Biochemist: The target is phospholipid N-methyltransferase from Pseudomonadota.

Target sequence: MINATRLQLKHRFSYIQQFMASPRTVGTLAPSSPWLCQAMLDQIEWTRTLSIAELGAADGVLTKRIIGRMRADAGLDAYEIQPNFVRRLQQIEEPRLQVMAQSAEKLEREYDVIFSCLPLLSIPLRISMRILQQARENLQGRNGTLVLFQYSHLSEKLLSRYFHWKKQRVVRNFPPALVYVCTPR

Starting binder: DDDDFDDDDEDEIDDELRREYDRLKDEVDEALLEKYRNIGKEDEQSDELQELMSLFKMAVDSDDLSLVTKLHALMMIQFVYVEYFANQ

In silico complex, binder last:
Amino acid sequence: MINATRLQLKHRFSYIQQFMASPRTVGTLAPSSPWLCQAMLDQIEWTRTLSIAELGAADGVLTKRIIGRMRADAGLDAYEIQPNFVRRLQQIEEPRLQVMAQSAEKLEREYDVIFSCLPLLSIPLRISMRILQQARENLQGRNGTLVLFQYSHLSEKLLSRYFHWKKQRVVRNFPPALVYVCTPR
Amino acid sequence: DDDDFDDDDEDEIDDELRREYDRLKDEVDEALLEKYRNIGKEDEQSDELQELMSLFKMAVDSDDLSLVTKLHALMMIQFVYVEYFANQ
């Protein structure tokens, strides 16, 4: 085992240990990888996209990348409930961004695209169901798309109740991630 | 219907998660123990394997982690095992 391989291994051990120490964050911490962000963002026809939501925006890593891809005349609603994350998001100087300091169980408009980094099986299941129902309802009128990632296939039954979907695996990401592209049922 | 989701659906999902957890736990445990028994004490990977085994034990023995969190931790542990240890 070469030194670079041992360093990668030690970083992966550290990630797993930190993941177990902060168990509420399985979907929320992962978007820091450029490959995962790119895989999610590449699903979208940006020239046709004007109304965008991000669910579980956290510290704004994906938020800033969405801003870099979106049209000058597009709008982004970033939903986040945690006060410290809301404050960090509000520091982003971007006129197209509106920070929605509220649960994604209530979406405020119809969207062309919704991105989600929420850990669907780690939050209470009834909350996840309401979020997915709201996403379906607010995408349906615009024939919109939900793009989300998970670290496992375990949420697929839940997704299938509300959406048709396809997935791709992002193996360069650690943990490997599944990106889902979903359309309303 | 109950907005497409009710208590029976929650129980079914929970049952699936429990079955997957038991299967994965047994699979990873067996793989780690077999590798540990076959790896020589002088092997350079012995310390790293024991560290991975320690992470496995932390996940399985925790009283604080949810079933979903344990599952994802075990999936990550399995991925690391396959990537770095299984073909040695």

Structural biologist: All structures and binding effects here are computed, not measured.

Biochemist: What does Val80→Thr do, in the binder's third helix?

Structural biologist: Predicted affinity is much lower. Valine packs against the target's Arg12 and Phe174, while the more polar threonine finds no steady partner. The binder shifts, and its His72 loses a hydrogen bond to target Ser152.

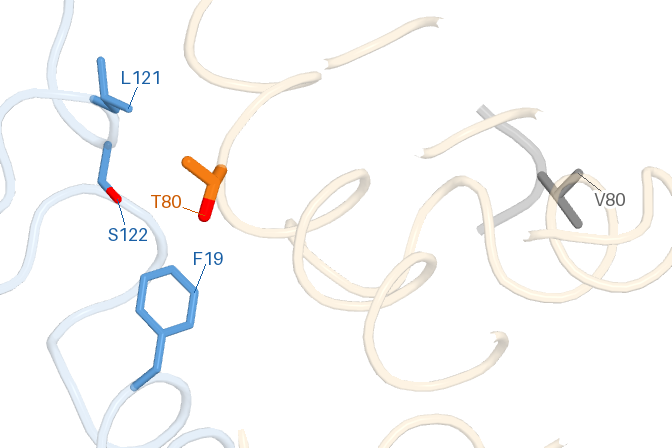
Val80→Thr with the old binder overlaid on the new pose, near Phe19, Leu121 and Ser122 (old side chain gray, new orange, target residues blue). Each close-up shows one of several predicted models, with close polar atoms joined by dashes; the text follows the consensus of the predictions, so the two can differ.

Biochemist: And Glu10→Gln + Val80→Ala + Glu83→Pro + Tyr84→Lys?

Structural biologist: Computed binding goes down sharply, with no reliable pose. Glu10 gives up the charge that pairs with target Arg126, and Tyr84 the ring that lies against target Thr5, Gln8, Leu9 and Arg12. Proline may also distort the third helix, but the causes can't be separated.

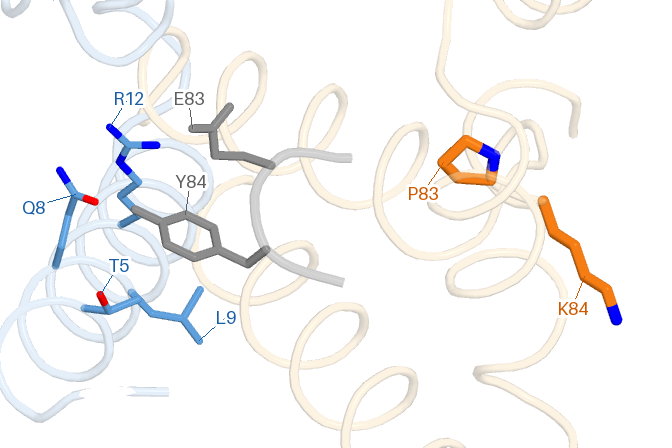
Tyr84→Lys and Glu83→Pro overlaid on the earlier pose, beside target Thr5, Gln8, Leu9 and Arg12.

Biochemist: What about Asp3→Asn + Phe5→Trp + Leu52→Gln + Phe85→Asp?

Structural biologist: This is a far poorer predicted binder that cannot be placed confidently. Leu52 and Phe85 normally cover the target's Phe13 and Leu9, respectively, and polar replacements probably suit those greasy partners badly.

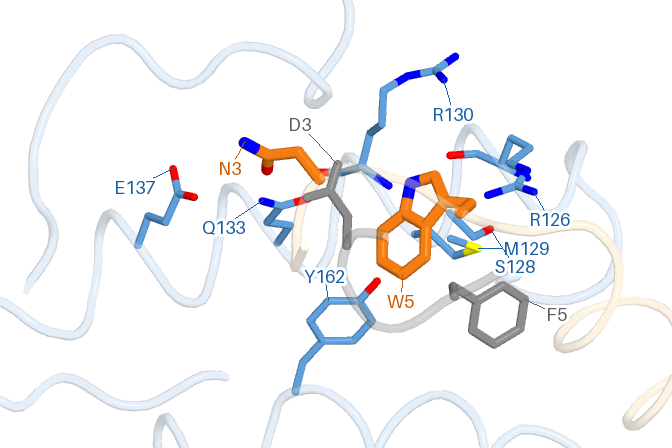
Phe5→Trp and Asp3→Asn overlaid on the earlier pose, near target Arg126 and Met129.

Biochemist: How does Asp6→Ser + Glu12→Val + Leu52→Met + Thr69→Arg fare?

Structural biologist: It is expected to be a much weaker binder, again with an uncertain pose. Valine cannot keep Glu12's salt bridge to target Lys157, and arginine puts a long, charged chain where Thr69 meets target Phe19. Either could contribute.

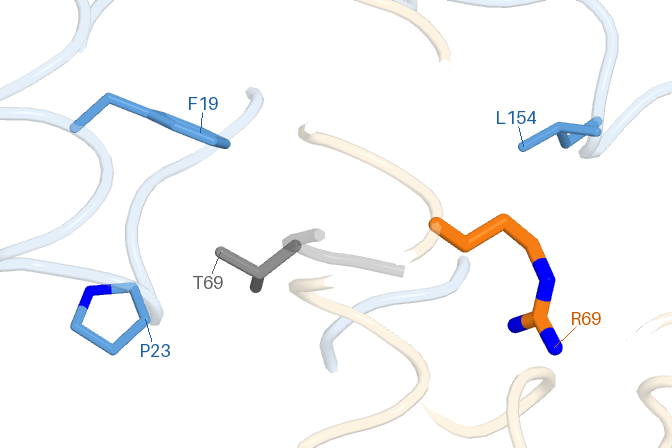
Thr69→Arg overlaid on the earlier pose, near target Phe19 and Pro23.

Biochemist: And Glu48→Phe, in the second helix?

Structural biologist: It is predicted to diminish binding greatly. Glutamate pairs with the target's Arg6 while lying against Leu9 and Phe13. No trustworthy pose emerges with the ring, suggesting that the charge matters or the bulk doesn't fit.

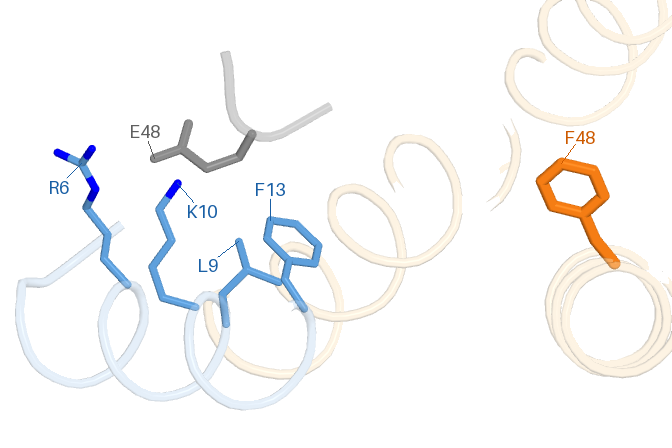
Glu48→Phe overlaid on the earlier pose, among target Arg6, Leu9, Lys10 and Phe13.

Biochemist: What about Asp9→Phe, in the first helix?

Structural biologist: Computed binding goes up. Aspartate offers only a salt bridge to target Arg161, whereas the ring nestles against Met129, Lys157, Leu158 and Arg161, and the binder's Asp6 takes over the salt bridge. Burying that greasy patch probably explains the gain. This becomes the best design so far.

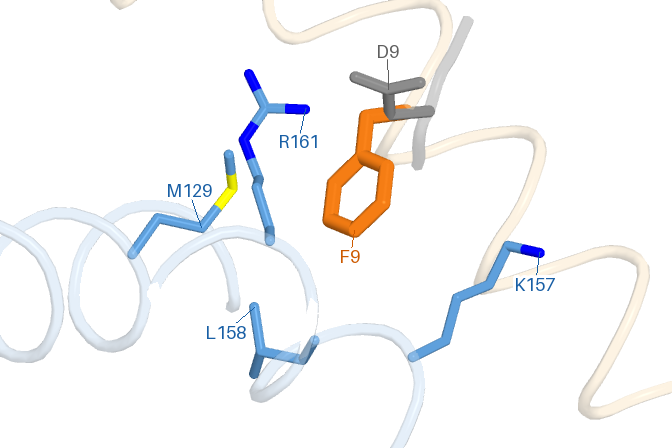
Asp9→Phe beside target Met129, Lys157, Leu158 and Arg161.

Biochemist: On that background, what does Glu42→Gly + Thr69→Asp + His72→Phe + Val80→Thr do?

Structural biologist: Predicted affinity is higher. Asp69 keeps threonine's packing on target Phe19 and Pro23 and adds a salt bridge to Arg24. Phe72 trades a hydrogen bond with target Ser152 for packing against Tyr151 and Pro175, still touching Phe19. Loop position 42 has no steady contact either way. Thr80, harmful alone earlier, now rests on target Arg12, so context seems to matter. No single change can take the credit, and all four carry forward in the best design so far.

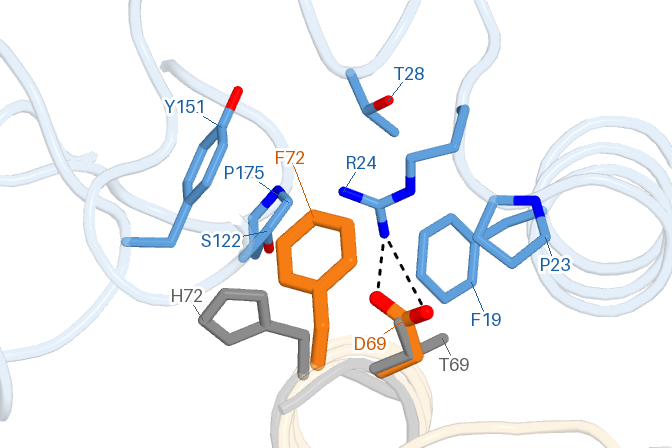
His72→Phe and Thr69→Asp among target Phe19, Pro23, Arg24, Tyr151 and Pro175.

Biochemist: Next, Phe5→Glu + Met58→Trp + Val68→Asp + Asp69→Tyr?

Structural biologist: That is a poorer predicted binder. Trp58 reaches target Gln17 and Ala21, and Asp68 swaps packing on target Leu121 for a hydrogen bond to Ser122. But Tyr69 forfeits the bridge to target Arg24, and Glu5 abandons the target's Leu125, Arg126 and Met129. The losses apparently outweigh the gains.

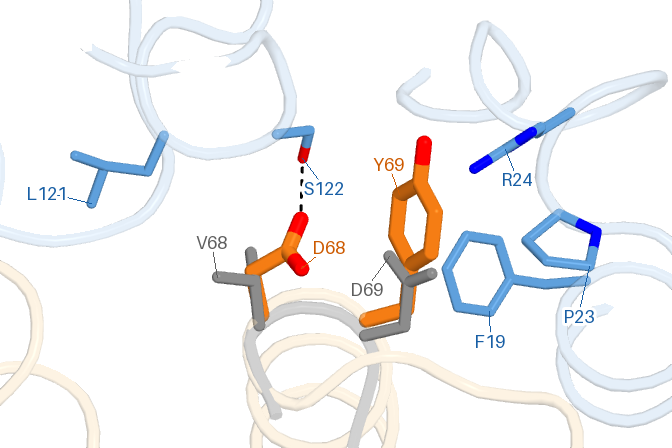
Asp69→Tyr and Val68→Asp near target Phe19, Arg24, Leu121 and Ser122.

Biochemist: And Glu10→Gln by itself?

Structural biologist: Computed binding is essentially unchanged, so Glu10 stays. In the best design so far it already lacks its bridge to target Arg126, and the similarly shaped glutamine leans on target Leu125 just as glutamate does.

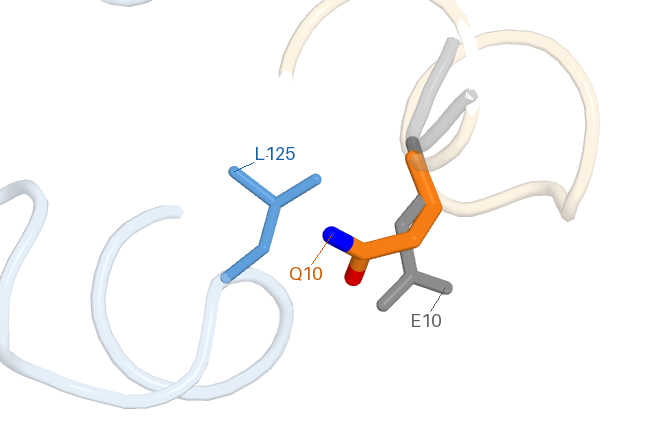
Glu10→Gln beside target Leu125.

Biochemist: What happens with Phe5→Tyr + Glu16→Asp + Leu24→Ile + Tyr84→Ala?

Structural biologist: Predicted affinity is far lower. The binder shifts, and Tyr5 and Ala84 hold none of the old rings' contacts at either end of the interface. The shorter Asp16 still pairs with target Lys157 but no longer reaches Leu154. Position 24 makes no lasting contact before or after.

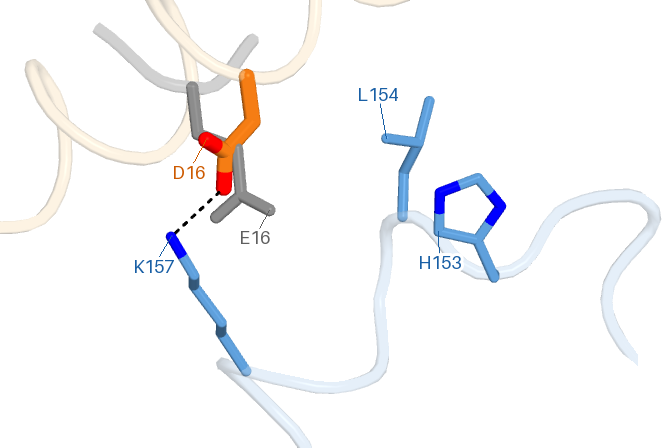
Glu16→Asp near target Leu154 and Lys157.

Biochemist: What about Glu48→Asp?

Structural biologist: Predicted affinity is about level, and the change isn't kept. Aspartate preserves the contacts with target Arg6, Leu9 and Phe13 and also pairs with Lys10. Set beside the phenylalanine mutant, this suggests that an acid of either length fits.

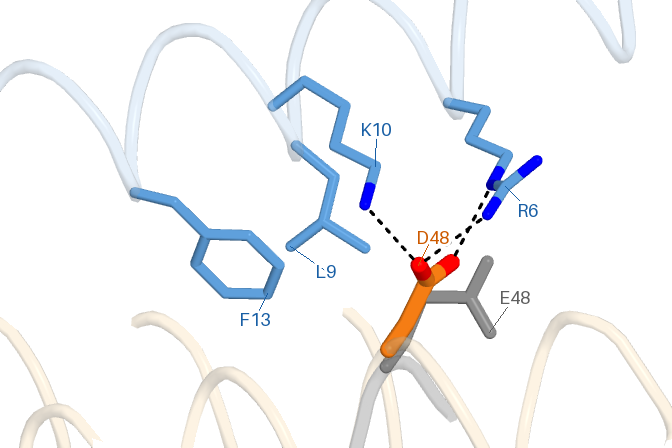
Glu48→Asp among target Arg6, Leu9, Lys10 and Phe13.

Biochemist: And Phe5→Met + Phe72→Val + Met76→Ile + Tyr84→Trp?

Structural biologist: This mutant is expected to be a weaker binder. Val72 retains only target Phe19, and Ile76 loses target Tyr15, Phe19 and Phe174, so the short, branched chains seem to underfill the site. Met5 has no stable partner, and Trp84 lacks tyrosine's hydrogen bond to target Gln8.

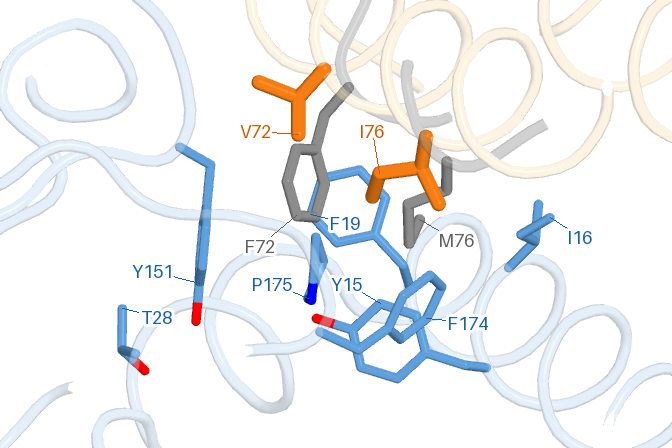
Met76→Ile and Phe72→Val near target Tyr15, Phe19, Tyr151, Phe174 and Pro175.

Biochemist: How about Ala73→Asn, in the third helix?

Structural biologist: Computed binding goes down steeply. Alanine sits against the target's Phe19 and Met20. With asparagine those contacts vanish and the binder docks differently, probably because the spot is too tight for a larger, polar group.

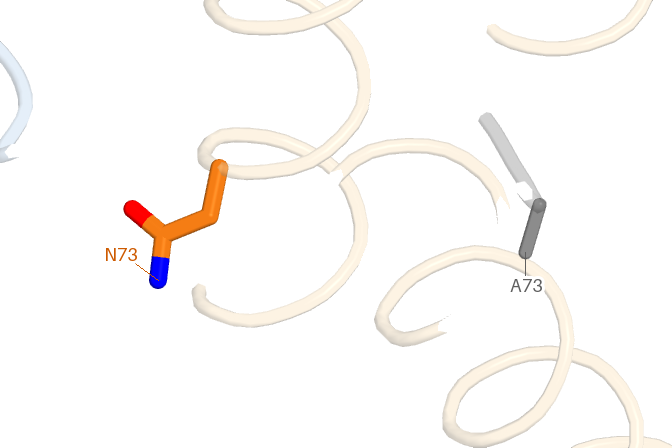
Ala73→Asn with the old binder overlaid on the new pose, and no target residue near enough to draw.

Biochemist: And Met58→His + Leu65→Met + Ile77→Phe + Glu83→Tyr?

Structural biologist: Together they are predicted to diminish binding severely. His58 loses target Met20, Phe77 loses target Ile16, and Met65 only grazes target Phe19 and Pro23. Tyr83 cannot form glutamate's salt bridge with target Arg12. All four positions loosen, so the blame may be shared.

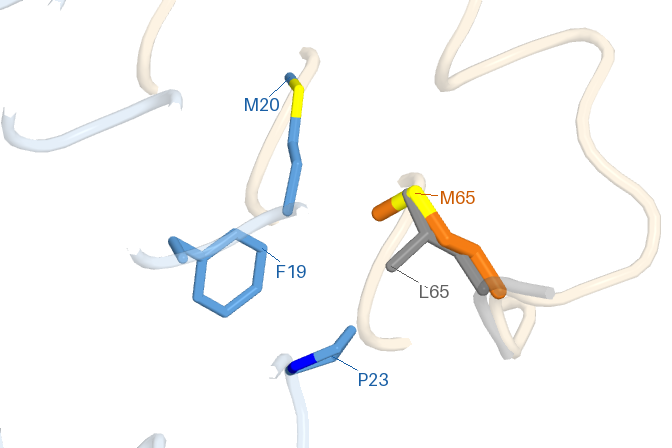
Leu65→Met near target Phe19, Met20 and Pro23.

Biochemist: What does Phe72→Trp do?

Structural biologist: It gives a poorer predicted binder. Tryptophan touches the same target residues, Phe19, Tyr151 and Pro175, while the binder's Met75 slips off Tyr151. The larger ring may crowd its neighbors, though the contacts don't settle that.

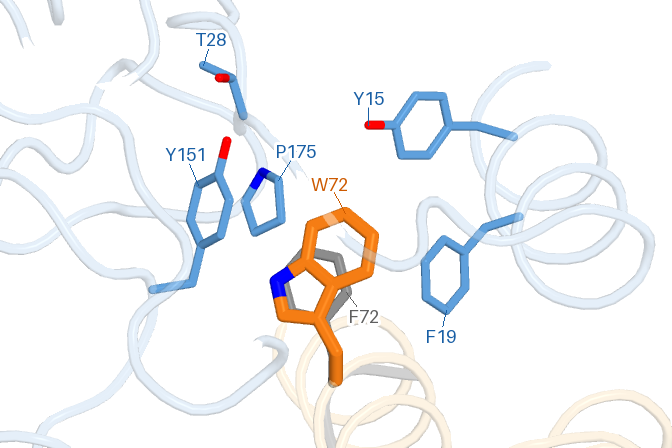
Phe72→Trp among target Phe19, Tyr151 and Pro175.

Biochemist: And Glu20→His, in the first helix?

Structural biologist: Predicted affinity is much lower, and no dependable pose is found. Glutamate just rests against target Leu154, which doesn't explain so large an effect.

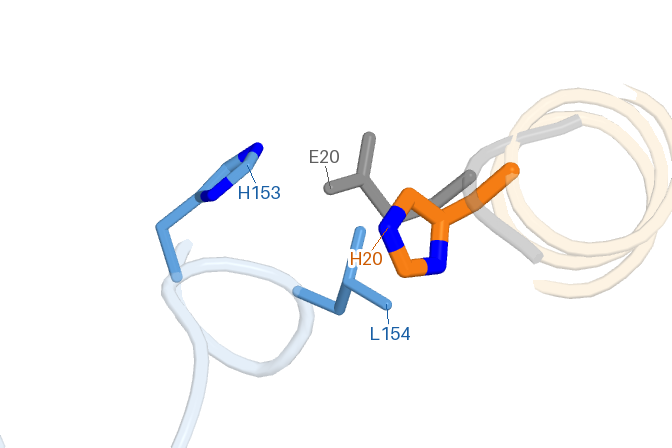
Glu20→His near target His153 and Leu154.

Biochemist: What about Met76→Phe?

Structural biologist: Computed binding goes down. The ring keeps target Tyr15, Ile16, Phe19 and Pro175 but misses Phe174, and the binder's Phe72 loses Pro175. Flexible methionine probably follows this pocket's shape more closely.

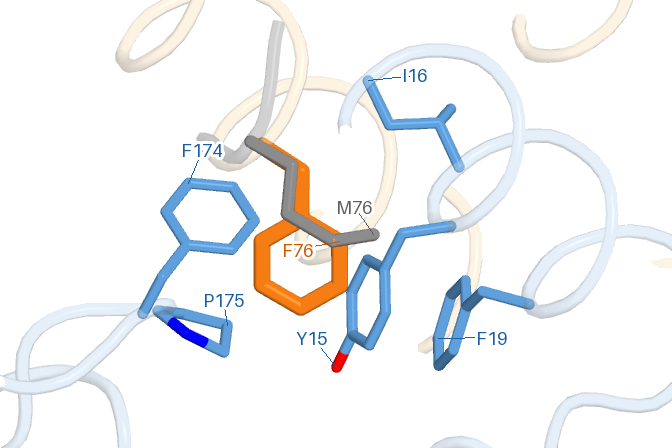
Met76→Phe among target Tyr15, Ile16, Phe19, Phe174 and Pro175.

Biochemist: And Glu48→Asp + Leu55→Ile + Met58→Leu + Ile77→Val?

Structural biologist: Computed binding hardly moves, and none is retained. Asp48 pairs with target Arg6 and Lys10, and Ile55 holds target Phe13, Ile16 and Gln17. Leu58 and Val77 only brush target Met20 and Ile16, respectively. These conservative swaps seem tolerable despite looser packing.

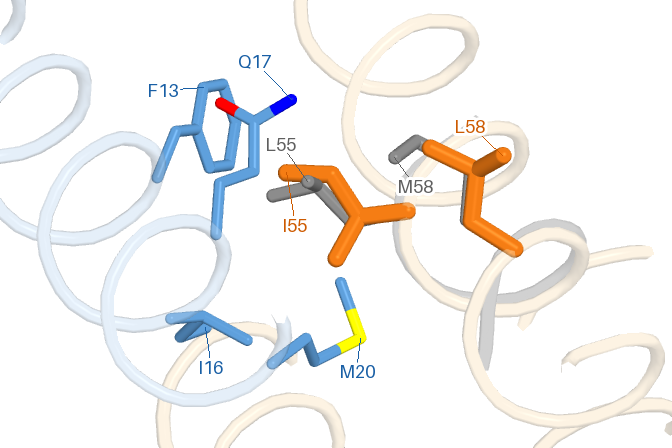
Leu55→Ile and Met58→Leu near target Phe13, Ile16, Gln17 and Met20.

Biochemist: Which design is best overall?

Structural biologist: The one with Asp9→Phe + Glu42→Gly + Thr69→Asp + His72→Phe + Val80→Thr. It is expected to be a much stronger binder than the start, and its modelled interface is confident.

Final sequence: DDDDFDDDFEDEIDDELRREYDRLKDEVDEALLEKYRNIGKGDEQSDELQELMSLFKMAVDSDDLSLVDKLFALMMIQFTYVEYFANQ

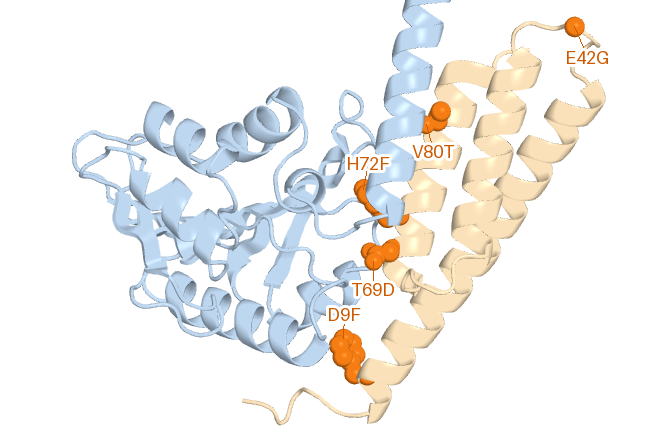
The final complex, with the target pale blue, the binder pale orange and the changed side chains as orange spheres.

Biochemist: So what does this target want from a binder?

Structural biologist: The predictions favor hydrophobic packing edged with acids. At the center, they favor binder Phe72, a small Ala73 and a flexible Met76 around the target's Phe19, with aliphatic residues at 52 and 55 covering its Phe13. Binder Phe9 suits the patch at target Met129 and Leu158, and is the only gain traced to a single change. Phe5 and Tyr84 appear worth keeping, although they were only replaced in combinations.

Around the edge, the predictions favor an acid at binder position 48 facing target Arg6, and the best design also pairs Asp69 and Glu83 with target Arg24 and Arg12. They disfavor phenylalanine at 48 or 76, tryptophan at 72, asparagine at 73 and histidine at 20, and they accept threonine at 80 only alongside other changes.